The surface this nanobody covered on the Bacillota copper chaperone CopZ was mostly loop: a short proline-glycine turn and the residues leading from it into a helix, with the target's N-terminal segment to one side. The binder, a 118-residue VHH, met it with both CDR loops and framework. All structures and binding effects described here were computed, and none was measured.

Target sequence: MANLNMDFPIVGKIRSEQIASIEQAVQELPGVQKVRVDSEQNHVSVDYTPGLVTIQRMKEAIESQGCDVSDRGDD

Starting nanobody: QVQLQESGGGLVQAGGSLRLSCAASGTIDSINSMGWYRQAPGKEREFVATIYRDGNIYYADSVKGRFTISRDNAKNTVYLQMNSLKPEDTAVYYCAVLLEDPYGTVYWGQGTQVTVSS

Backbone model:
Amino acid sequence: MANLNMDFPIVGKIRSEQIASIEQAVQELPGVQKVRVDSEQNHVSVDYTPGLVTIQRMKEAIESQGCDVSDRGDD
Amino acid sequence: QVQLQESGGGLVQAGGSLRLSCAASGTIDSINSMGWYRQAPGKEREFVATIYRDGNIYYADSVKGRFTISRDNAKNTVYLQMNSLKPEDTAVYYCAVLLEDPYGTVYWGQGTQVTVSS
């Protein structure tokens, strides 16, 4: 079902105790199909259905769990 | 809010064409995307096509080359031209509008039936 992927780089390090809460918060959004938190590479990857969720909503869900998503996209 | 009015569904033979329309009205501040989704009996609703405000378009693999999404920004209306229809395209087709707001609000239409006979 998911036709798009977004990768969110994180400022600082993702702590191991945050992984499950990030996955749950993002997975609960409508249109999200799959969430993967990579604490070694320090980013969150999301597969989602086009047109049912915004990138901003996914970013906010990640940040609500105590992480900061990089604003610079190129870091 | 936002009201969505779908039209253009019907019965068509395999190989035929239909054009769906969805007009959005009401309190519309900013639209992120407009799109089409479908649900066949006994199956989950699936993505068909979406057009974003910036003009980017995405299609499900099953409809690429046969379906074309387009939009009239002045009328807040999205269209789905469906060519080379197959019985597998039989479903209720729903229009959805994703707003550019802090809540990620999605409005759904009532659905229009498309039936493709062999």
């Amino acid at each position: 079902m998911a036709n798009l992927n977004m990768d969110f780089p994180i400022v600082g390090k993702i702590r191991s105790e945050q992984i499950a809460s990030i996955e749950q918060a993002v997975q609960e959004l409508p249109g999200v199909q799959k969430v993967r938190v990579d604490s070694e590479q320090n980013h969150v990857s999301v597969d989602y259905t086009p047109g049912l969720v915004t990138i901003q909503r996914m970013k906010e869900a990640i940040e609500s769990q105590g992480c900061d998503v990089s604003d610079r996209g190129d870091d | 809010q936002v009201q969505l009015q779908e039209s253009g569904g019907g019965l068509v033979q395999a190989g035929g064409s239909l054009r769906l329309s969805c007009a959005a009205s009401g309190t519309i501040d900013s639209i992120n995307s407009m799109g089409w989704y479908r649900q066949a009996p006994g199956k989950e609703r699936e993505f068909v096509a979406t057009i974003y405000r910036d003009g980017n378009i995405y299609y499900a693999d099953s409809v690429k080359g046969r379906f074309t999404i387009s939009r009239d920004n002045a009328k807040n209306t999205v269209y789905l031209q469906m060519n080379s229809l197959k019985p597998e395209d039989t479903a209720v087709y729903y229009c959805a509008v994703l707003l550019e707001d802090p809540y990620g609000t999605v409005y759904w239409g009532q659905g229009t039936q498309v039936t493709v006979s062999s």

Numbering runs sequentially along each chain, without an antibody numbering scheme. In the starting model, the binder's Tyr37, Phe47, Thr50, Tyr52, Leu98, Val106 and Trp108 surrounded the target stretch from Thr49 to Thr54. On the flanks, binder Tyr58 met target Leu4, and binder Tyr103 reached target Arg57 in the helix. Each mutant was built on, and compared with, the working design, meaning the best one up to that point.

## Mutant 1: Y52W

Y52W, in CDR2, was predicted to weaken binding. The binder's Tyr52 had hydrogen-bonded to the backbone of target Gly51, whereas tryptophan only rested against Gly51 and Thr54. Binder Ser33 and Pro102 picked up hydrogen bonds to target Gly51 and Arg57, respectively, but binder Phe47, Tyr58 and Leu98 lost their hold on target Thr49, Leu4 and Thr54. The larger ring, lacking tyrosine's hydroxyl, probably could not settle here without shifting its neighbors.

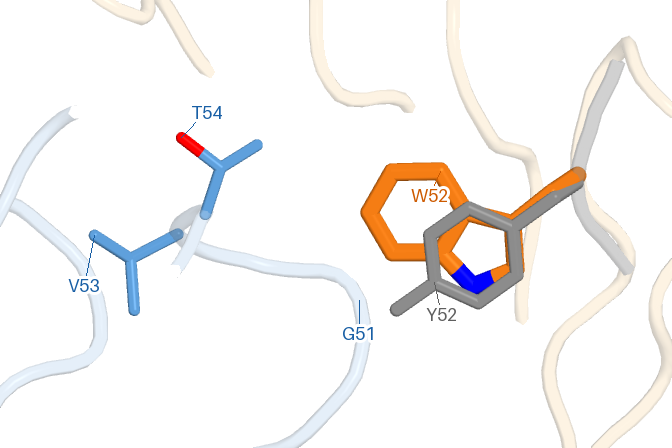
Y52W beside target Gly51, Val53 and Thr54, with the old side chain in gray, the new one in orange and target residues in blue. In every panel, a dashed line is a polar contact in that particular model; the discussion ignores those that don't recur across predictions.

## Mutant 2: S33L

The CDR1 mutation S33L was predicted to diminish binding severely. The binder's Ser33 had only grazed target Gly51, and with leucine there the complex could not be modelled reliably. A faint contact need not mean spare room: serine may have suited this spot because it is small and polar.

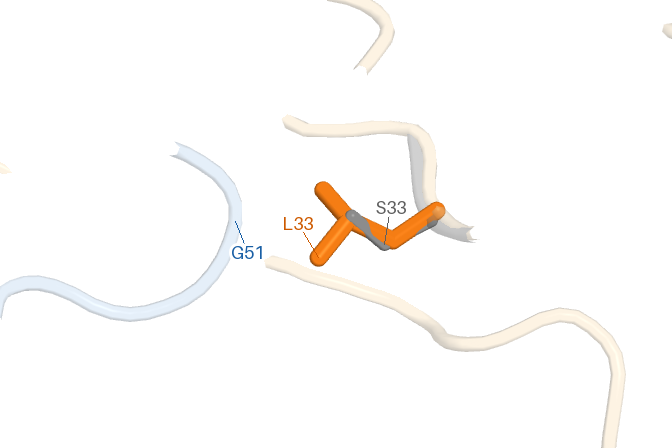
S33L near target Gly51, with the mutant overlaid on the earlier pose.

## Mutant 3: Y103L

With Y103L in CDR3, the nanobody was predicted to bind better. Binder residue 103 hydrogen-bonded to target Arg57 through its backbone both before and after, so that bond did not need the aromatic ring. The only other difference was that binder Glu46 came away from target Met1, which leaves the gain unexplained. Y103L was carried into the working design.

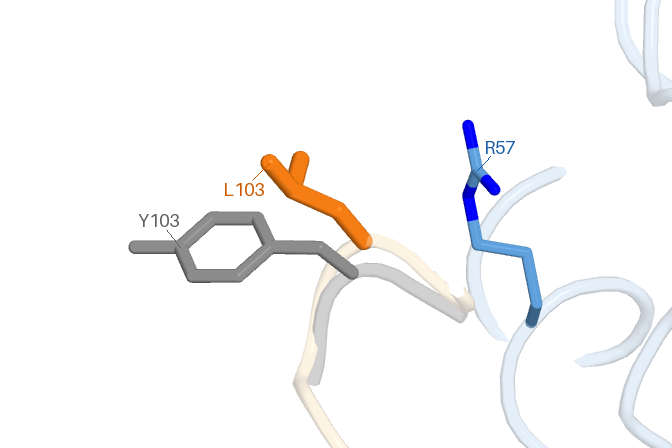
Y103L next to target Arg57.

## Mutant 4: N32V, S33N and Y59L

Together, N32V and S33N in CDR1 and Y59L in CDR2 were expected to reduce affinity sharply. In the binder, Asn32 had lain against target Thr54, while Ser33 and Tyr59 had skimmed target Gly51 and Ala2. No trustworthy arrangement emerged for the mutant. Crowding at position 33 would fit the S33L result, but any of the three mutations could have been responsible.

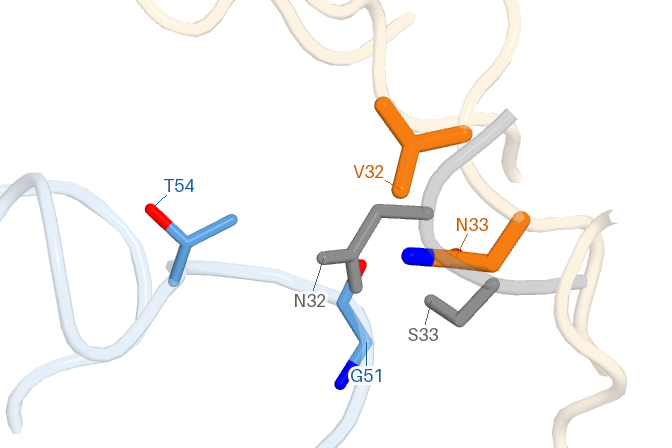
S33N and N32V with target Gly51 and Thr54.

## Mutant 5: L98I

L98I, in CDR3, was predicted to be strongly deleterious. The binder's Leu98 had sat at the center of the interface, against target Gly51, Leu52, Val53 and Thr54, and the isoleucine version found no dependable placement. Isoleucine has the same size and similar hydrophobicity but branches closer to the backbone, which suggests that shape mattered here.

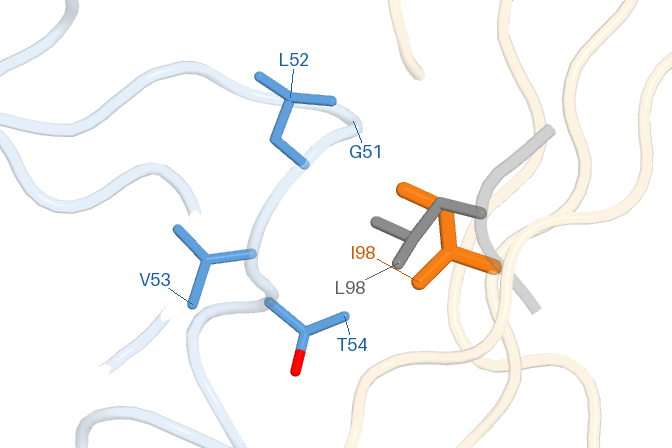
L98I facing target Gly51, Leu52, Val53 and Thr54.

## Mutant 6: G104R

G104R, also in CDR3, was predicted to weaken binding greatly. Binder Gly104 had been just within reach of target Arg57, and the mutant gave no credible complex to inspect. A long, positively charged side chain beside another arginine invites repulsion, a plausible cause, though bulk could also have contributed.

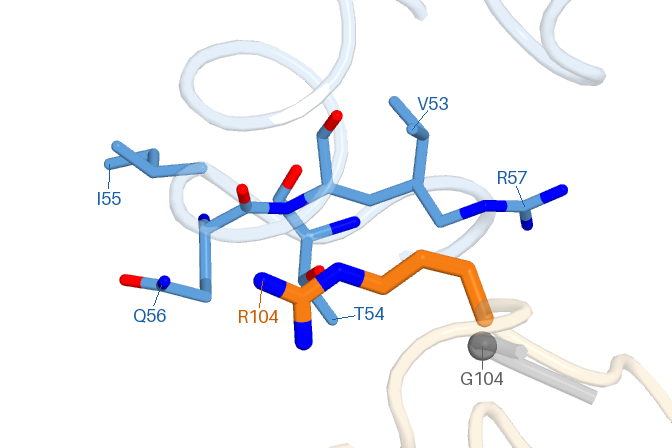
G104R overlaid on the earlier pose, beside the target stretch from Val53 to Arg57.

## Mutant 7: N32L

The single CDR1 mutation N32L was expected to enhance affinity. Binder Asn32 had pressed against target Thr54, yet leucine only brushed it, so the contacts did not account for the improvement. An effect on the shape of CDR1 is conceivable. N32L joined Y103L in the working design.

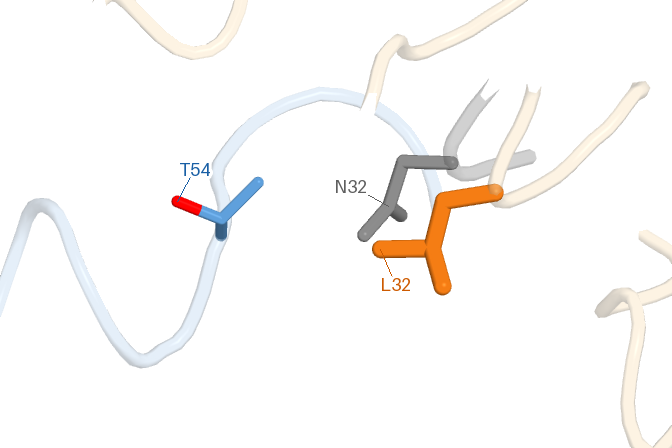
N32L near target Thr54.

## Mutant 8: L98I

L98I, now on the background containing N32L, was predicted to bind far worse. In this working design, binder Leu98 lay along target Gly51, Val53 and Thr54. Isoleucine again left the docking uncertain, supporting the inference that this site needed leucine's particular branching.

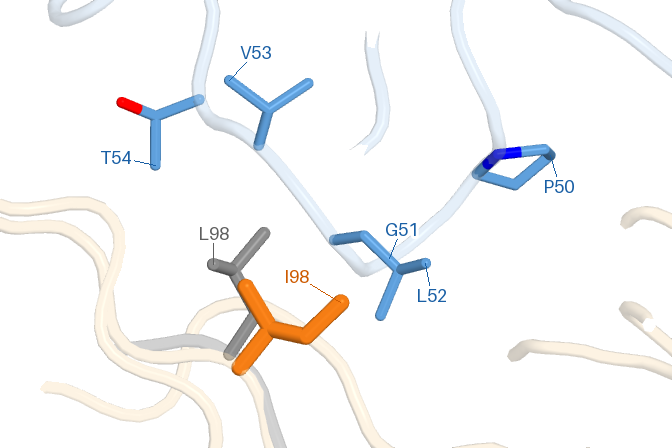
L98I overlaid on the earlier pose, with target residues Pro50 through Thr54.

## Mutant 9: Y58G

Y58G, in CDR2, was predicted to diminish binding substantially. The ring of binder Tyr58 had covered target Leu4 and Pro50, and glycine kept no lasting contact. Binder Ser33 gained a hydrogen bond to the target's Gly51 backbone, and binder Tyr37 and Thr50 moved against target Thr49 and Gly51. Meanwhile, binder Phe47 left target Thr49 and binder Leu98 left target Thr54. The rearrangement apparently could not make up for uncovering a nonpolar patch.

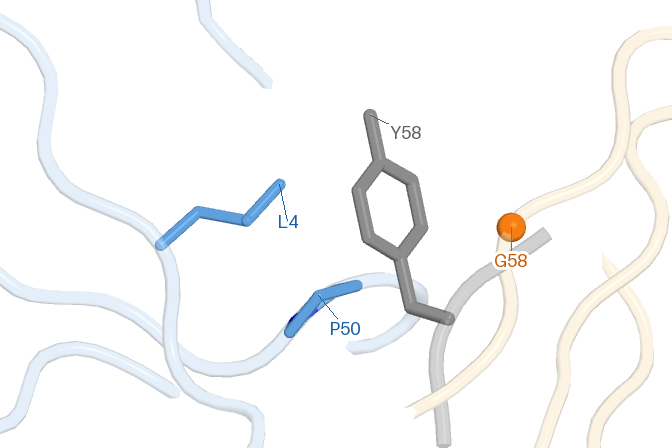
Y58G with target Leu4 and Pro50.

## Mutant 10: L32I, L98G and G104P

Combining L32I in CDR1 with L98G and G104P in CDR3 was predicted to be highly deleterious. Binder Leu32 and Gly104 had only light contacts, both with target Thr54 and the latter also with Arg57, while Leu98 had been firmly engaged. The mutant could not be positioned with confidence. Removing the central leucine side chain is the obvious suspect, but proline also restricts a loop's backbone, and the effects were not separated.

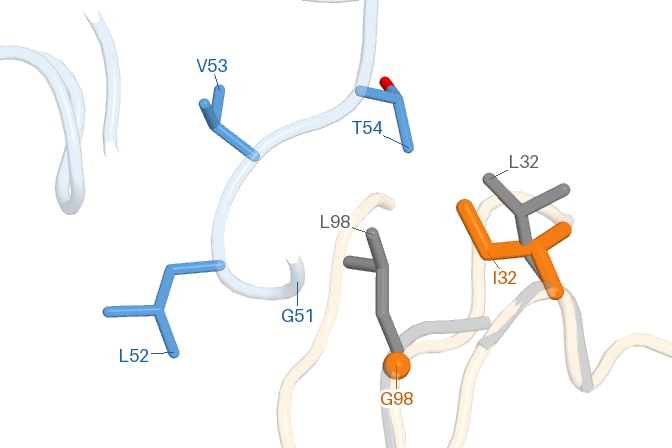
L98G and L32I overlaid on the earlier pose, with target Gly51 through Thr54.

## Mutant 11: P102D

P102D, in CDR3, was predicted to be neutral. Binder Pro102 had made glancing contact with target Arg57 and Glu60. Aspartate stayed marginally near Glu60 and formed no salt bridge with Arg57, so the position seemed too peripheral for its charge to count. The working design kept proline.

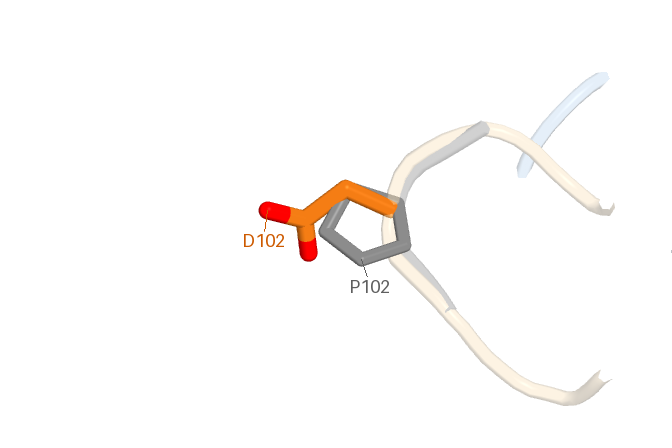
P102D, with no target residue close enough to be drawn.

## Mutant 12: S33L, Y52T and Y59F

The mutant carrying S33L in CDR1 plus Y52T and Y59F in CDR2 was predicted to bind much worse. Binder Ser33 and Tyr52 had both faced target Gly51, the tyrosine bonding to its backbone, and Tyr59 had just reached target Ala2. No convincing pose resulted. Threonine is probably too short to replace the tyrosine's bond, but S33L had already been damaging alone, so little could be concluded about the other two.

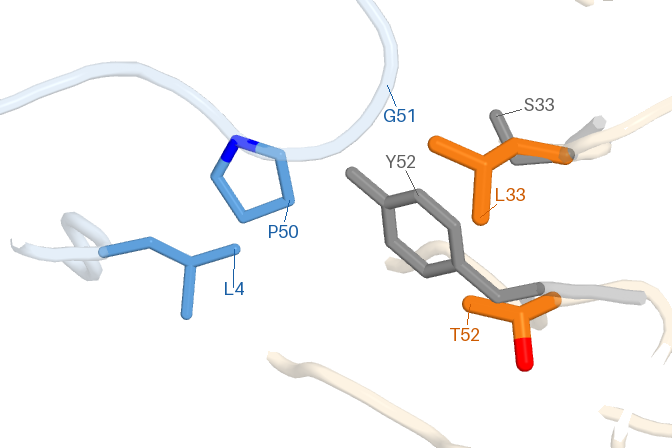
S33L and Y52T overlaid on the earlier pose, with target Leu4, Pro50 and Gly51.

## Mutant 13: Y58Q

Y58Q was expected to reduce affinity considerably. Where binder Tyr58 had sat snugly on target Leu4 and Pro50, glutamine only skimmed them and Tyr48. Binder Ser33 bonded to target Gly51, and binder Glu44 and Arg45 engaged target Met1, but Phe47 lost target Ala2 and Thr49, and Leu98 lost target Thr54. A flexible amide seemed a poor substitute for a flat ring.

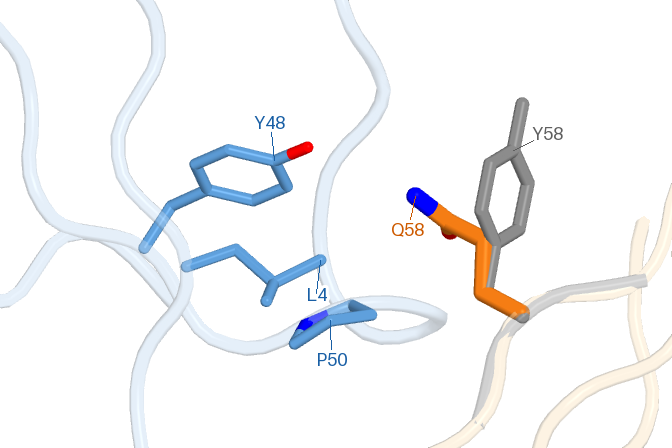
Y58Q with target Leu4, Tyr48 and Pro50.

## Mutant 14: Y58S

Serine at the same binder position, Y58S, was predicted to weaken binding markedly. It scarcely reached target Leu4 and Pro50, and the surrounding contacts shifted just as they had with glycine. Keeping a hydroxyl was not enough, which pointed to the ring as the useful part of this tyrosine.

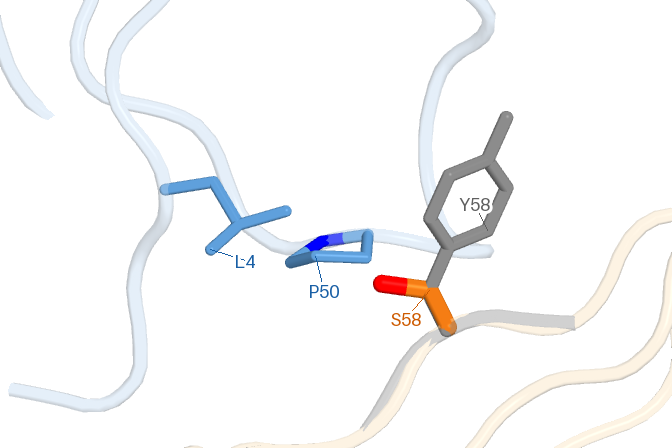
Y58S with target Leu4 and Pro50.

## Mutant 15: L98E

L98E was predicted to diminish binding drastically. It put a carboxylate where binder Leu98 had fitted against target Gly51, Val53 and Thr54, and no reliable binding mode was found. Burying a negative charge is costly, and these target residues offered no positive partner, so both chemistry and shape probably worked against it.

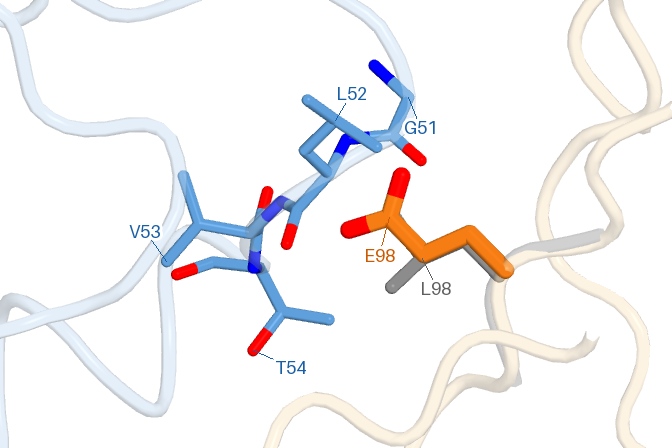
L98E overlaid on the earlier pose, with target Gly51 through Thr54.

## Mutant 16: Y58E

With Y58E, the nanobody was predicted to bind far worse. Glutamate retained only a trace of the tyrosine's contact with target Leu4 and Pro50. Nearby contacts rearranged as with glycine, and binder Phe47 also lost target Ala2. Since uncharged replacements had fared badly too, the missing ring was a likelier cause than the added charge.

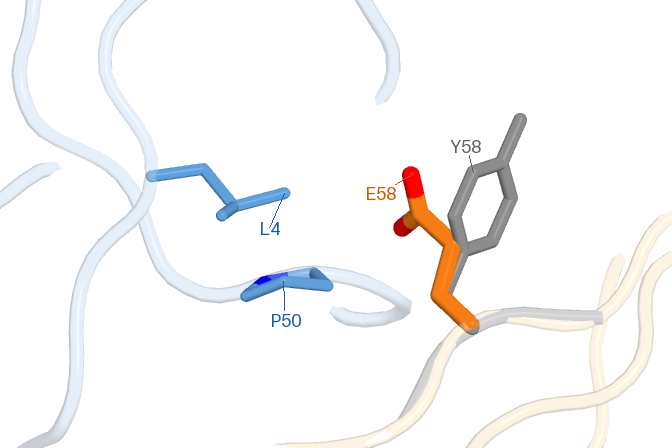
Y58E with target Leu4 and Pro50.

## Mutant 17: Y52W

Y52W, this time alongside Y103L and N32L, was predicted to be strongly deleterious. Tryptophan again traded the hydrogen bond to the target's Gly51 backbone for simple contact with Gly51 and Thr54. New hydrogen bonds from binder Ser33 and Asp101 to target Gly51 and Arg57 came with the loss of binder Phe47 from target Ala2 and binder Leu98 from target Thr54. On both backgrounds, tyrosine's size and hydroxyl appeared to suit the turn better.

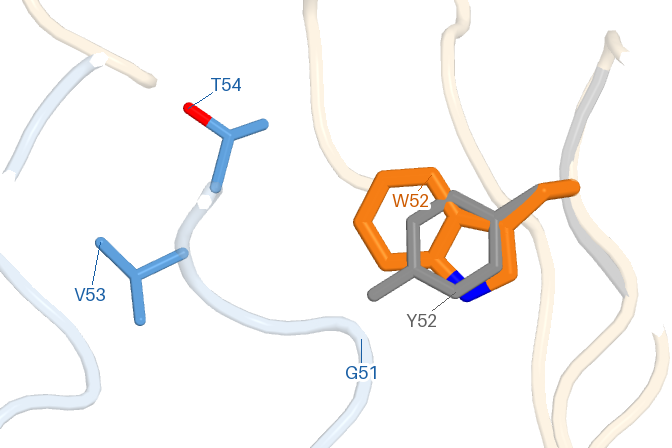
Y52W with target Gly51, Val53 and Thr54, the old binder overlaid on the new pose.

## Mutant 18: D54G, G104D and T105K

D54G in CDR2, together with G104D and T105K in CDR3, was predicted to boost binding. Binder positions 54 and 105 had no persistent target contact before or after. Gly104 had only grazed target Thr54 and Arg57, whereas Asp104 lay against target Pro30 and formed a salt bridge with Arg57. Binder Ser33 also bonded to target Gly51 and binder Tyr37 met target Thr49, while Phe47 released target Ala2 and Thr49, and Tyr58 released target Pro50.

The salt bridge is an attractive explanation, and it fits the opposite result with G104R, but G104D was never tried alone. All three mutations were kept.

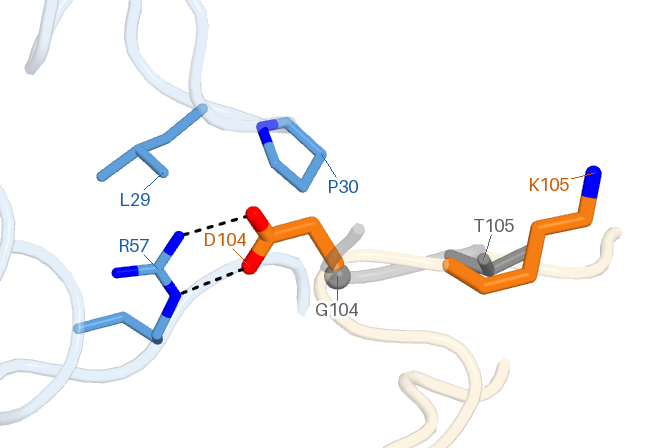
G104D and T105K with target Leu29, Pro30 and Arg57.

## The resulting design

The best design carried N32L, D54G, Y103L, G104D and T105K. It was predicted to bind far better than the starting nanobody, although its modelled interface was only moderately confident.

Final nanobody: QVQLQESGGGLVQAGGSLRLSCAASGTIDSILSMGWYRQAPGKEREFVATIYRGGNIYYADSVKGRFTISRDNAKNTVYLQMNSLKPEDTAVYYCAVLLEDPLDKVYWGQGTQVTVSS

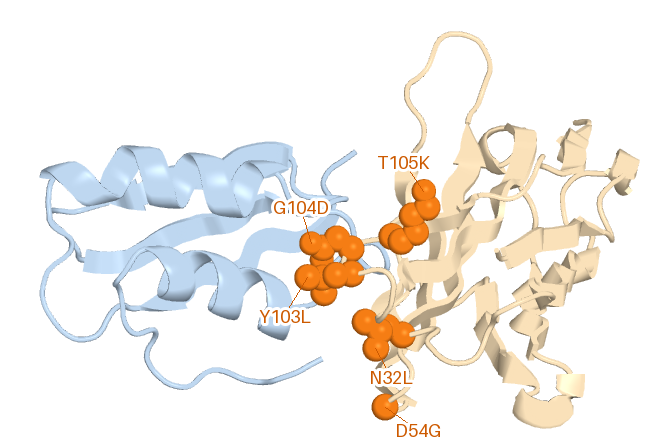
The final complex, with the target in pale blue, the binder in pale orange and the side chains that differ from the start as orange spheres.

## What the predictions favored

The interface centered on the target loop from Thr49 to Thr54, which offered exposed backbone and nonpolar side chains. In the final model, binder Tyr37 hydrogen-bonded to the backbone of target Pro50, Ser33 to that of Gly51, and Tyr52 to those of Gly51 and Val53. Binder Phe47 and Thr50 covered target Pro50, while Leu98, Val106 and Trp108 enclosed target Leu52. Binder Asn56 also bonded to the backbone of target Asp75. Several of these positions were never mutated, so their roles rested on the model alone.

Among those tested, the predictions favored leucine at binder position 98, tyrosine at 52, a small polar residue at 33, and the tyrosine ring at 58 over target Leu4. At the edges, they preferred leucine at 32 and 103, for unclear reasons, and probably an acid at 104 facing target Arg57. They disfavored isoleucine or a negative charge at 98, tryptophan at 52, added bulk at 33, small or polar replacements for the ring at 58, and arginine at 104.